Side chains at the interface between a minibinder and an immunity protein domain

A phenylalanine on a helix of the target, an Immunity protein 35 domain-containing protein, was the most distinctive residue of this site, with side chains from several helices of a 93-residue minibinder gathered around it. All structures and binding outcomes described here were computed, not measured.

Target sequence: MVSKDEAVVSAAEFLKKVAHPDRAESVVMLPETAIEFTYGWTVCFDFKEHIETGDFTQAPFSAVIVVPHDRSAAHFAPTFPPTEEYMALQASGNWPPRKAPPRSPCPSIPPESTRCT

Starting binder: QLHYYKLYKEFMLYILRMYKAEGDEESLRLYEELKDLLNNAKSDEERVEVFFRFLVKNMSAEKFYDKAYEFLEEYDALQLFNVIEDMYLKYSQ

Backbone model:
């Protein structure tokens, strides 16, 4: 089991050494955001530049770090589903979920296909 | 609660990155306009609304579909194409 303090340290190491090594000094961990789940912890970070300016363009693309209790690698929470749902799927052994095939995108006008909606 | 906010936020940043990378005068103007709209929004709900209204106003359907596909493919979220499309169509009325 990983403690809250261990999770914050692990997330910071992942961010500074793996995800954003060229911006390591800008990484600010937000330990007050840490949430424990059965699967592990989530903890957020931000960049100094975003904190200081409030400028959306300075925000990190992905701000939620997952630190698994089994001590497997820290990683960004995926774009979807919501983080709570992702953590539940991991804990129950249902990640990744079975997916429907993607719909074909319609780059201009859909042909006669109605499947774009 | 915005069920898909994380998806929408990442798409916002993807589109901002796109305009900056295109770098021509019009793209940089759109970058600044979008940045201001997102920064001035008073809630996550408002930010999502102003974002999609901006896309409908300033981006052809062809470019929207192309960029939505690129974004979703890059982030392994293609199963959510209908979510992004439904928001675009919602504000196309």
């Amino acid at each position: 089991m990983v403690s809250k303090d261990e999770a914050v340290v692990s997330a910071a190491e992942f961010l500074k050494k793996v995800a954003h090594p060229d911006r390591a000094e800008s990484v600010v961990m937000l330990p007050e955001t840490a949430i424990e789940f059965t699967y592990g912890w989530t903890v957020c970070f931000d960049f100094k530049e975003h904190i200081e300016t409030g400028d959306f363009t300075q925000a990190p693309f992905s701000a939620v770090i997952v630190v698994p209790h089994d001590r497997s690698a820290a990683h960004f929470a995926p774009t979807f589903p919501p983080t709570e749902e992702y953590m539940a799927l991991q804990a129950s052994g249902n990640w990744p979920p079975r997916k429907a095939p993607p719909r074909s995108p319609c780059p201009s006008i859909p042909p006669e296909s109605t499947r774009c909606t | 609660q915005l069920h898909y906010y994380k998806l929408y936020k990442e798409f916002m940043l993807y589109i901002l990155r796109m305009y900056k990378a295109e770098g021509d005068e019009e793209s940089l103007r759109l970058y600044e306009e979008l940045k201001d709209l997102l920064n001035n929004a008073k809630s996550d709900e408002e930010r999502v609304e102003v974002f999609f209204r901006f896309l409908v106003k300033n981006m052809s359907a062809e470019k929207f579909y192309d960029k939505a596909y690129e974004f979703l493919e890059e982030y392994d979220a293609l199963q959510l194409f209908n979510v992004i499309e439904d928001m675009y169509l919602k504000y196309s009325q």

That phenylalanine was target F56. The site continued past target F61 to a loop around target T79 and F80. Each step altered the incumbent, meaning the best design so far, and was judged against it.

The first step, Y31F, removed the hydroxyl from a tyrosine in binder helix 2 that rested on target T57. Introducing it left the predicted affinity about the same, and the incumbent stayed. The phenylalanine still lay against T57, suggesting that this contact did not need the hydroxyl.

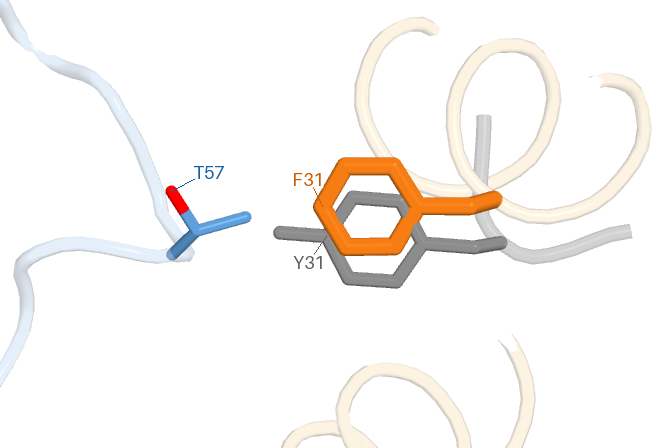
Y31F beside target T57, with the old side chain in gray, the new one in orange and the target in blue. Throughout, dashed lines are the polar contacts of just the one model drawn; the text goes by what most predictions agree on, which may be fewer bonds.

D76E/F81M changed a binder loop residue and a helix 5 residue, neither in steady contact with the target. Modelled in the complex, the variant seemed no different as a binder and was not kept. E76 remained out of contact and M81 only grazed target R103, so there was probably little to gain or lose.

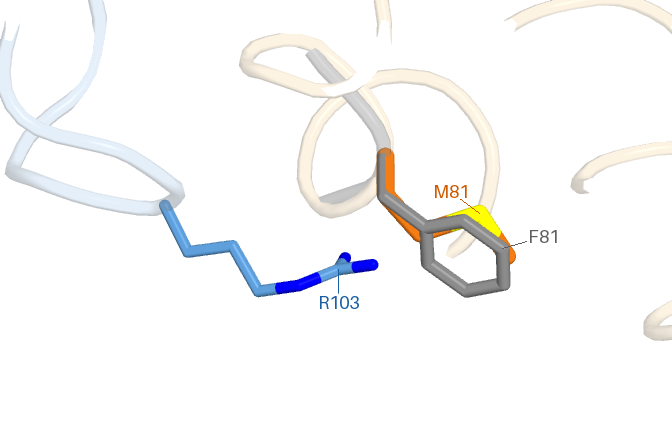
F81M near target R103, with the old binder laid onto the new pose.

L13K put a charge in helix 1, where leucine had touched both target F56 and F61. This form was predicted to grip far less tightly. No reliable bound arrangement emerged. The likely reason was that lysine pays heavily to shed water between aromatic rings, a setting that suits leucine.

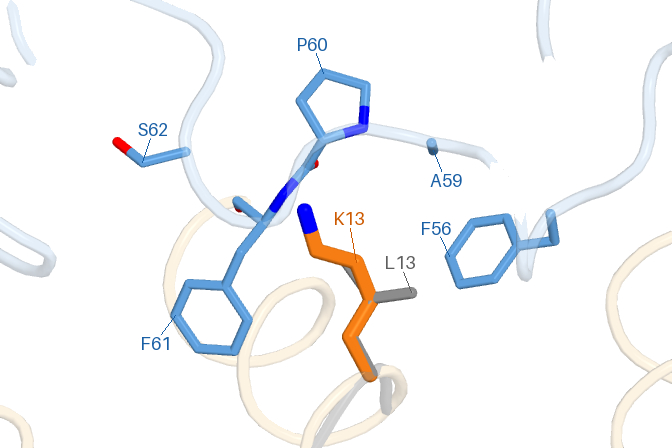
L13K laid onto the earlier pose, near target F56 and F61.

K9L replaced a helix 1 lysine that lay against target F56. For predicted binding, it was very harmful, and the binder could not be placed with confidence. Leucine could have offered the ring a nonpolar surface, so the position appeared to need something more, perhaps length or a polar tip.

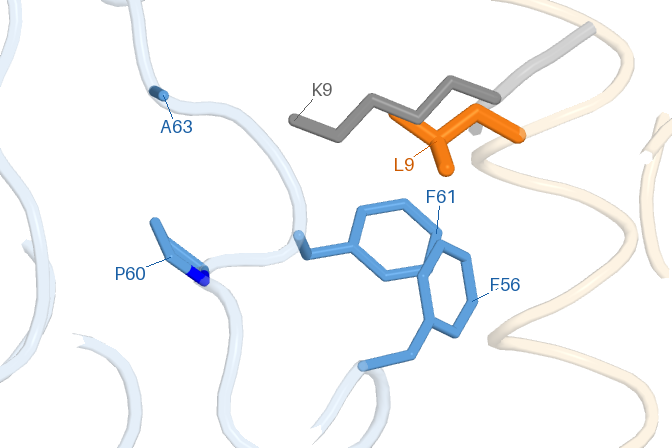
K9L with target F56, P60, F61 and A63.

E10Y/E62I altered a helix 1 glutamate that touched target F61 and hydrogen-bonded to target T79, along with a helix 4 glutamate lacking steady contact. The pair was expected to weaken the complex greatly, and the binder's placement became uncertain. A bulky tyrosine disrupting the T79 bond was a plausible cause, although neither replacement was tested alone.

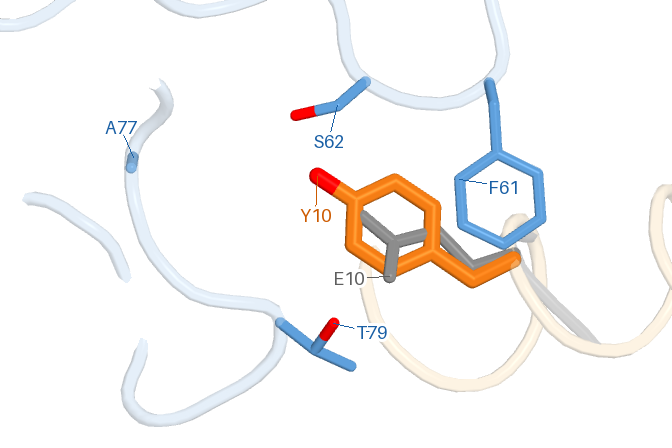
E10Y laid onto the earlier pose, near target F61 and T79.

K6M/F81W changed a helix 1 lysine that touched target T79 and hydrogen-bonded to the backbone of target P78, together with the noncontacting binder F81. With both in place, the binder underperformed the incumbent in the prediction. It shifted, M6 settled against target V64, W81 made no steady contact, and binder L16 left target T57. Methionine's inability to donate the lysine's hydrogen bond may have mattered, but W81 could not be excluded.

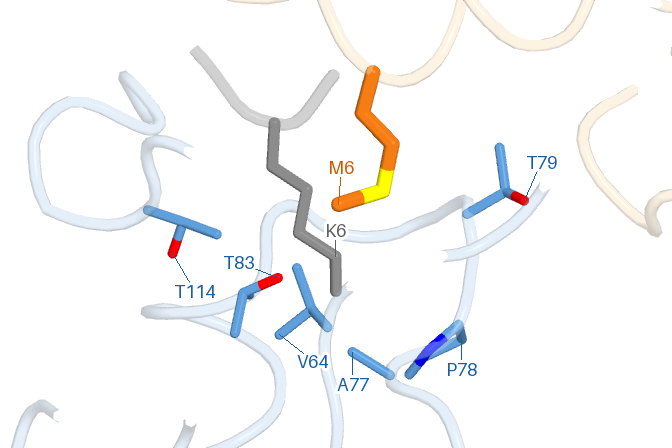
K6M with target V64, P78 and T79 among its neighbours.

K9R/Y75N replaced the lysine beside target F56 and a helix 4 tyrosine resting on target F61. Introducing the pair raised the predicted affinity, and this variant became the incumbent. R9 kept the F56 contact and hydrogen-bonded to target T117 and the backbone of target P60 and F61. N75 stayed on F61 and added a hydrogen bond to target T79. Binder R17 and F71 also reached F61, while binder K6 bonded to the backbone of target P81. Arginine has several donor groups suited to backbone carbonyls, and asparagine pairs readily with a threonine hydroxyl, so either or both may have helped.

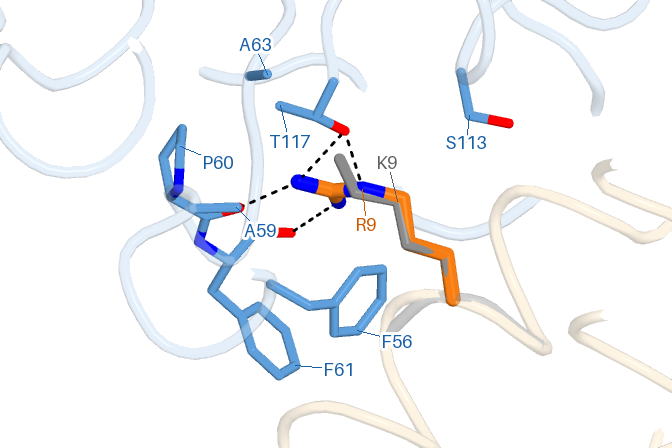
K9R near target F56, P60, F61 and T117, with the old binder laid onto the new pose.

N75H exchanged that new asparagine, which touched target F61 and bonded to target T79. The modelled variant seemed a weaker binder, so N75 stayed. Histidine kept the F61 contact but lost the hydrogen bond, and binder R9, F71 and Q79 also lost contacts. Its ring presumably could not position a polar atom as the amide had.

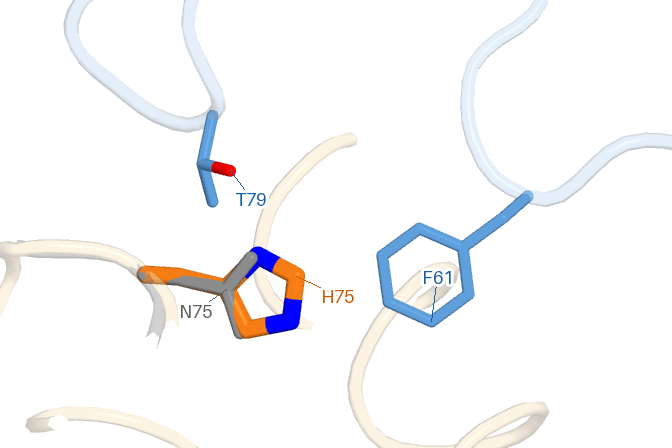
N75H near target F61 and T79, with the old binder laid onto the new pose.

H3V changed a residue in the binder's opening loop that touched target F80, P82 and P107. This form was predicted to grip about as tightly and was not adopted. Valine only brushed target P82 and S108, and the binder moved, separating its R9 from target F56 and T117. Those contacts were apparently dispensable here.

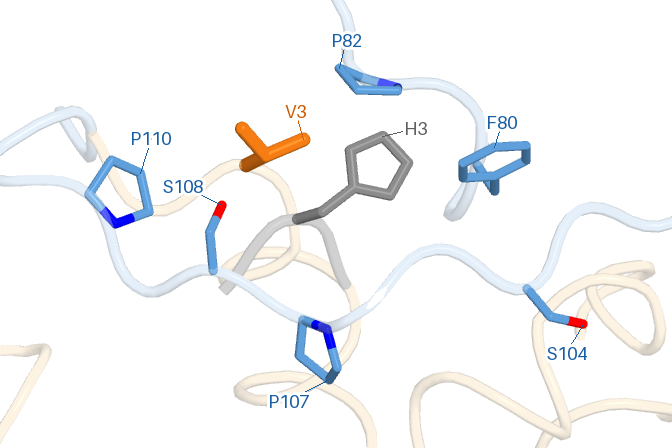
H3V with target F80, P82, P107 and S108 nearby.

L16K replaced a helix 1 leucine lying across target F56 and T57. For computed binding, this was harmful. Lysine hydrogen-bonded to the T57 backbone but gave up F56, and binder Y31 lost touch with T57. The new polar bond probably did not repay the lost nonpolar packing.

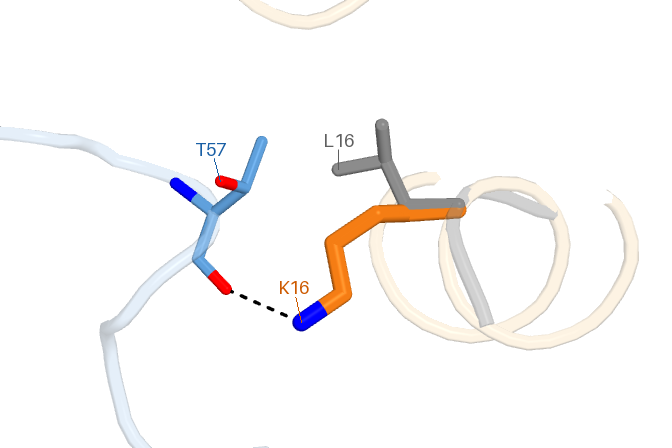
L16K beside target T57, with the old binder laid onto the new pose.

K6L removed a lysine that by now touched target T79 and hydrogen-bonded to target T83 and the backbone of target P78 and P81. It was expected to weaken the complex severely. Leucine scarcely reached T79 and T83, and in the shifted complex binder F71 and N75 left target F61. Together with the earlier methionine variant, this suggested that position 6 needed a hydrogen-bond donor for the loop's carbonyls.

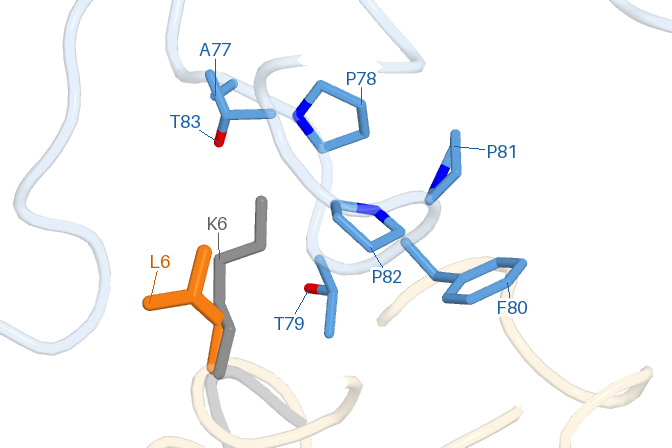
K6L against the target stretch from A77 to T83.

N39H altered a helix 2 asparagine that hydrogen-bonded to target D55 and the backbone of target F56. With histidine in place, the binder was predicted to fall far short of the incumbent. The binder shifted and H39 merely skimmed target G54. A new salt bridge from binder K35 to D55 did not compensate, which suggested that the compact amide had helped hold the helix in position.

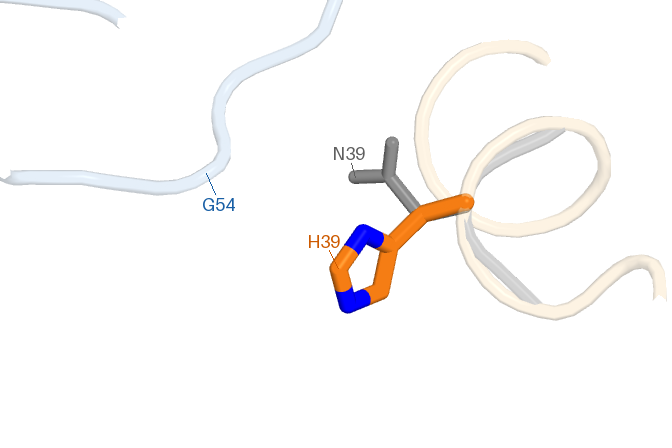
N39H near target G54, with the old binder laid onto the new pose.

H3L/L16W changed the histidine on target F80, P82 and P107 and the leucine on target F56 and T57. Introducing both sharply lowered the predicted affinity. L3 hardly met P82, W16 touched T57 but not F56, and binder Y31 lost T57. Since valine had been tolerated at position 3, the oversized tryptophan was the likelier cause, though it was not tested separately.

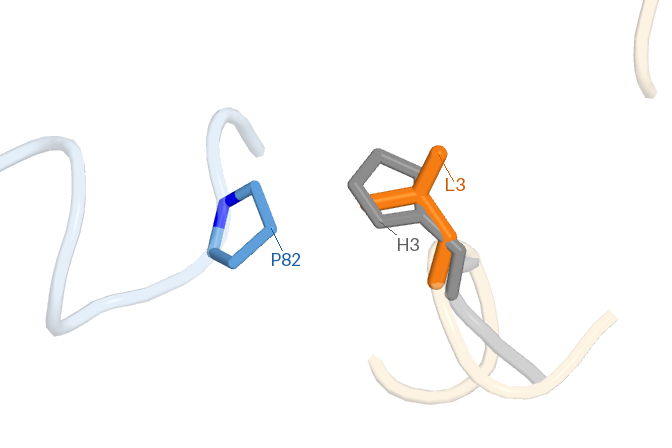
H3L near target P82, with the old binder laid onto the new pose.

K35H replaced a helix 2 lysine resting on target T57. In the modelled complex, the variant seemed a much weaker binder. Histidine hydrogen-bonded to target D55 instead, the binder shifted, and its K6 lost the bond to the backbone of target P81. The new partner may have drawn the binder away from a better overall fit.

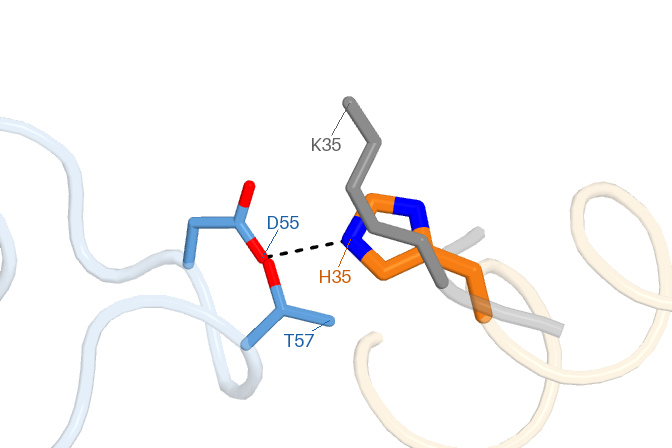
K35H with target D55 and T57.

Y14W enlarged a helix 1 residue that only grazed target F61. This form was predicted to grip more tightly and became the incumbent. Tryptophan also only grazed F61, but the binder shifted: its N75 and Q79 gained packing against target T79 and F80 respectively, while its L7, R9 and F71 lost contacts. The tryptophan's own contacts did not explain the gain, which may have been indirect.

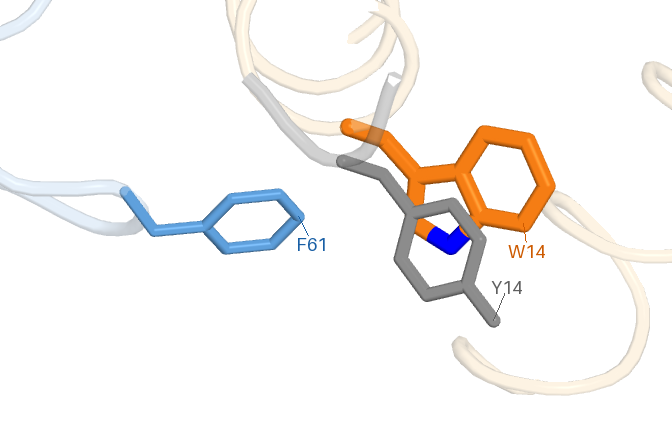
Y14W beside target F61.

L80G removed a binder loop side chain that leaned on target F80. For predicted binding, this was beneficial, and the replacement was carried forward. Glycine made only faint contact with F80, and the binder shifted again. No new contact accounted for the result. Because glycine permits backbone angles that leucine disfavors, it may have let the loop settle with less strain.

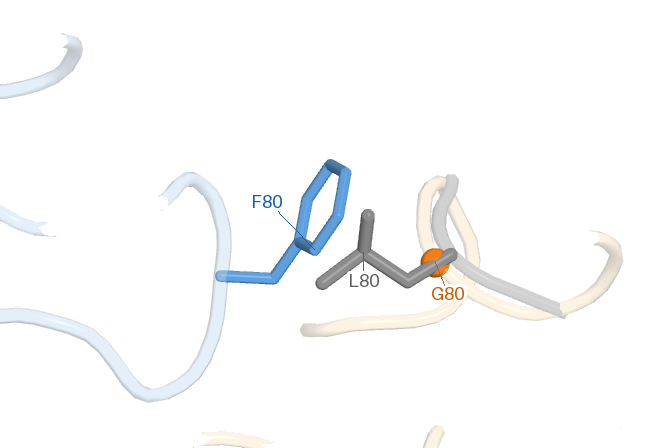
L80G beside target F80, with the old binder laid onto the new pose.

Y31H returned to the tyrosine on target T57. It was expected to leave the strength of the complex about unchanged, and tyrosine stayed. Histidine scarcely reached T57, and binder N39 lost its hydrogen bond to target D55. As with phenylalanine, the exact ring at position 31 seemed to matter little.

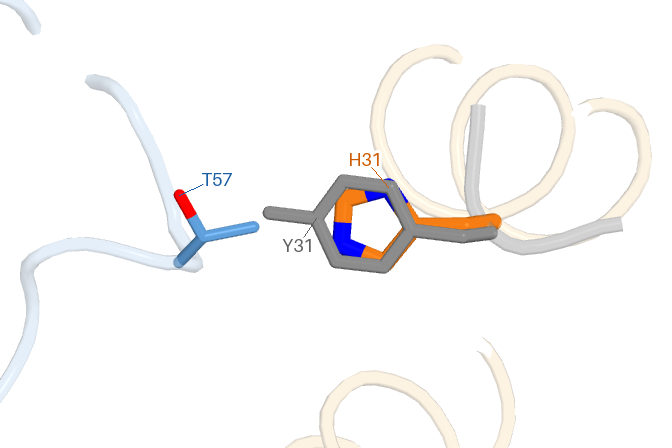
Y31H beside target T57.

N82D put a negative charge on a helix 5 residue that hydrogen-bonded to target R103. With it in place, the binder roughly matched the incumbent in the prediction and did not displace it. Aspartate made no steady contact despite the opposite charges, so the link to R103 was probably worth little.

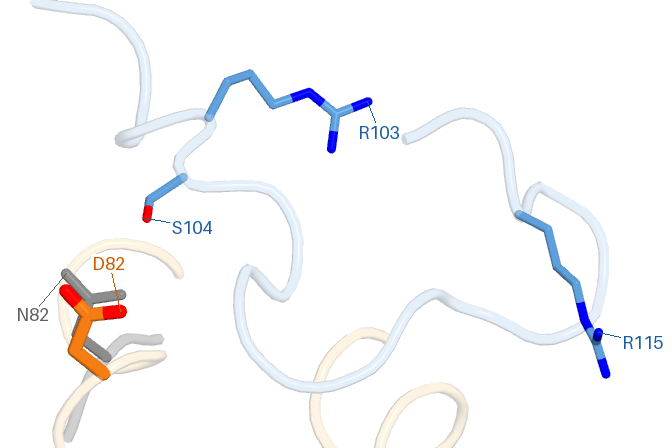
N82D with target R103, S104 and R115.

H3F replaced the opening-loop histidine, which now rested on target P82 alone. Introducing it kept the predicted affinity about level, and the incumbent remained. Phenylalanine touched target P82, E84 and E85, while binder L16 lost target T57. As with valine, altered contact at this position appeared to count for little.

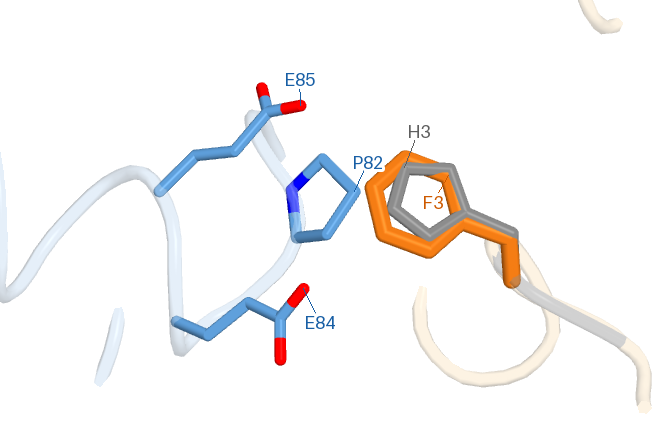
H3F with target P82, E84 and E85.

The best design overall carried K9R/Y14W/Y75N/L80G. It was predicted to bind far better than the start, and its interface was modelled with confidence.

Final binder: QLHYYKLYREFMLWILRMYKAEGDEESLRLYEELKDLLNNAKSDEERVEVFFRFLVKNMSAEKFYDKAYEFLEENDALQGFNVIEDMYLKYSQ

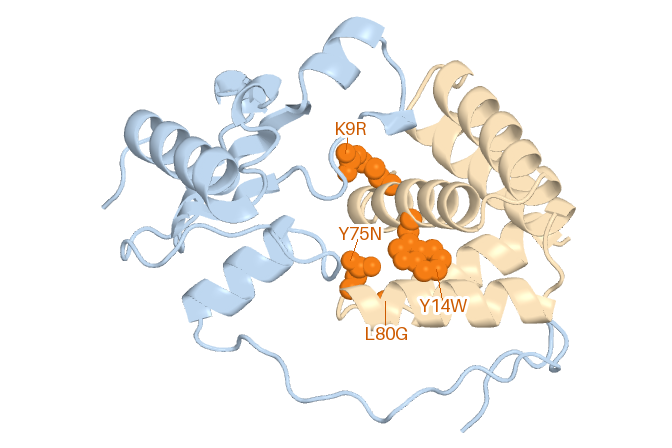
The whole final complex, with the target pale blue, the binder pale orange and the side chains that differ from the start as orange spheres.

Taken together, the predictions favored nonpolar cover for target F56 and F61, surrounded by well-placed hydrogen bonds. Binder L13 spanned both rings and L16 covered target F56 and T57, with binder M12 and L38, neither of which was varied, alongside. The preferred polar residues on the binder were lysine at 6 for the backbone around target P78, glutamate at 10 for target T79, and asparagine at 39 for target D55 and the F56 backbone. Lysine at 35 suited target T57. Arginine at 9, reaching the backbone of target P60 and F61, was favored jointly with asparagine at 75. Tryptophan at 14 and glycine at 80 helped despite little direct contact, while binder positions 3, 31 and 82 tolerated the single replacements tried.

The predictions argued against lysine at binder positions 13 and 16, leucine at 6 and 9, and histidine at 35, 39 and 75. Bulky aromatics at 10 and 16 also looked unfavorable, though only paired replacements tested them. In general, they favored leucine where the binder covered the target's rings and long hydrogen-bond donors where it met the backbone of the target's loops.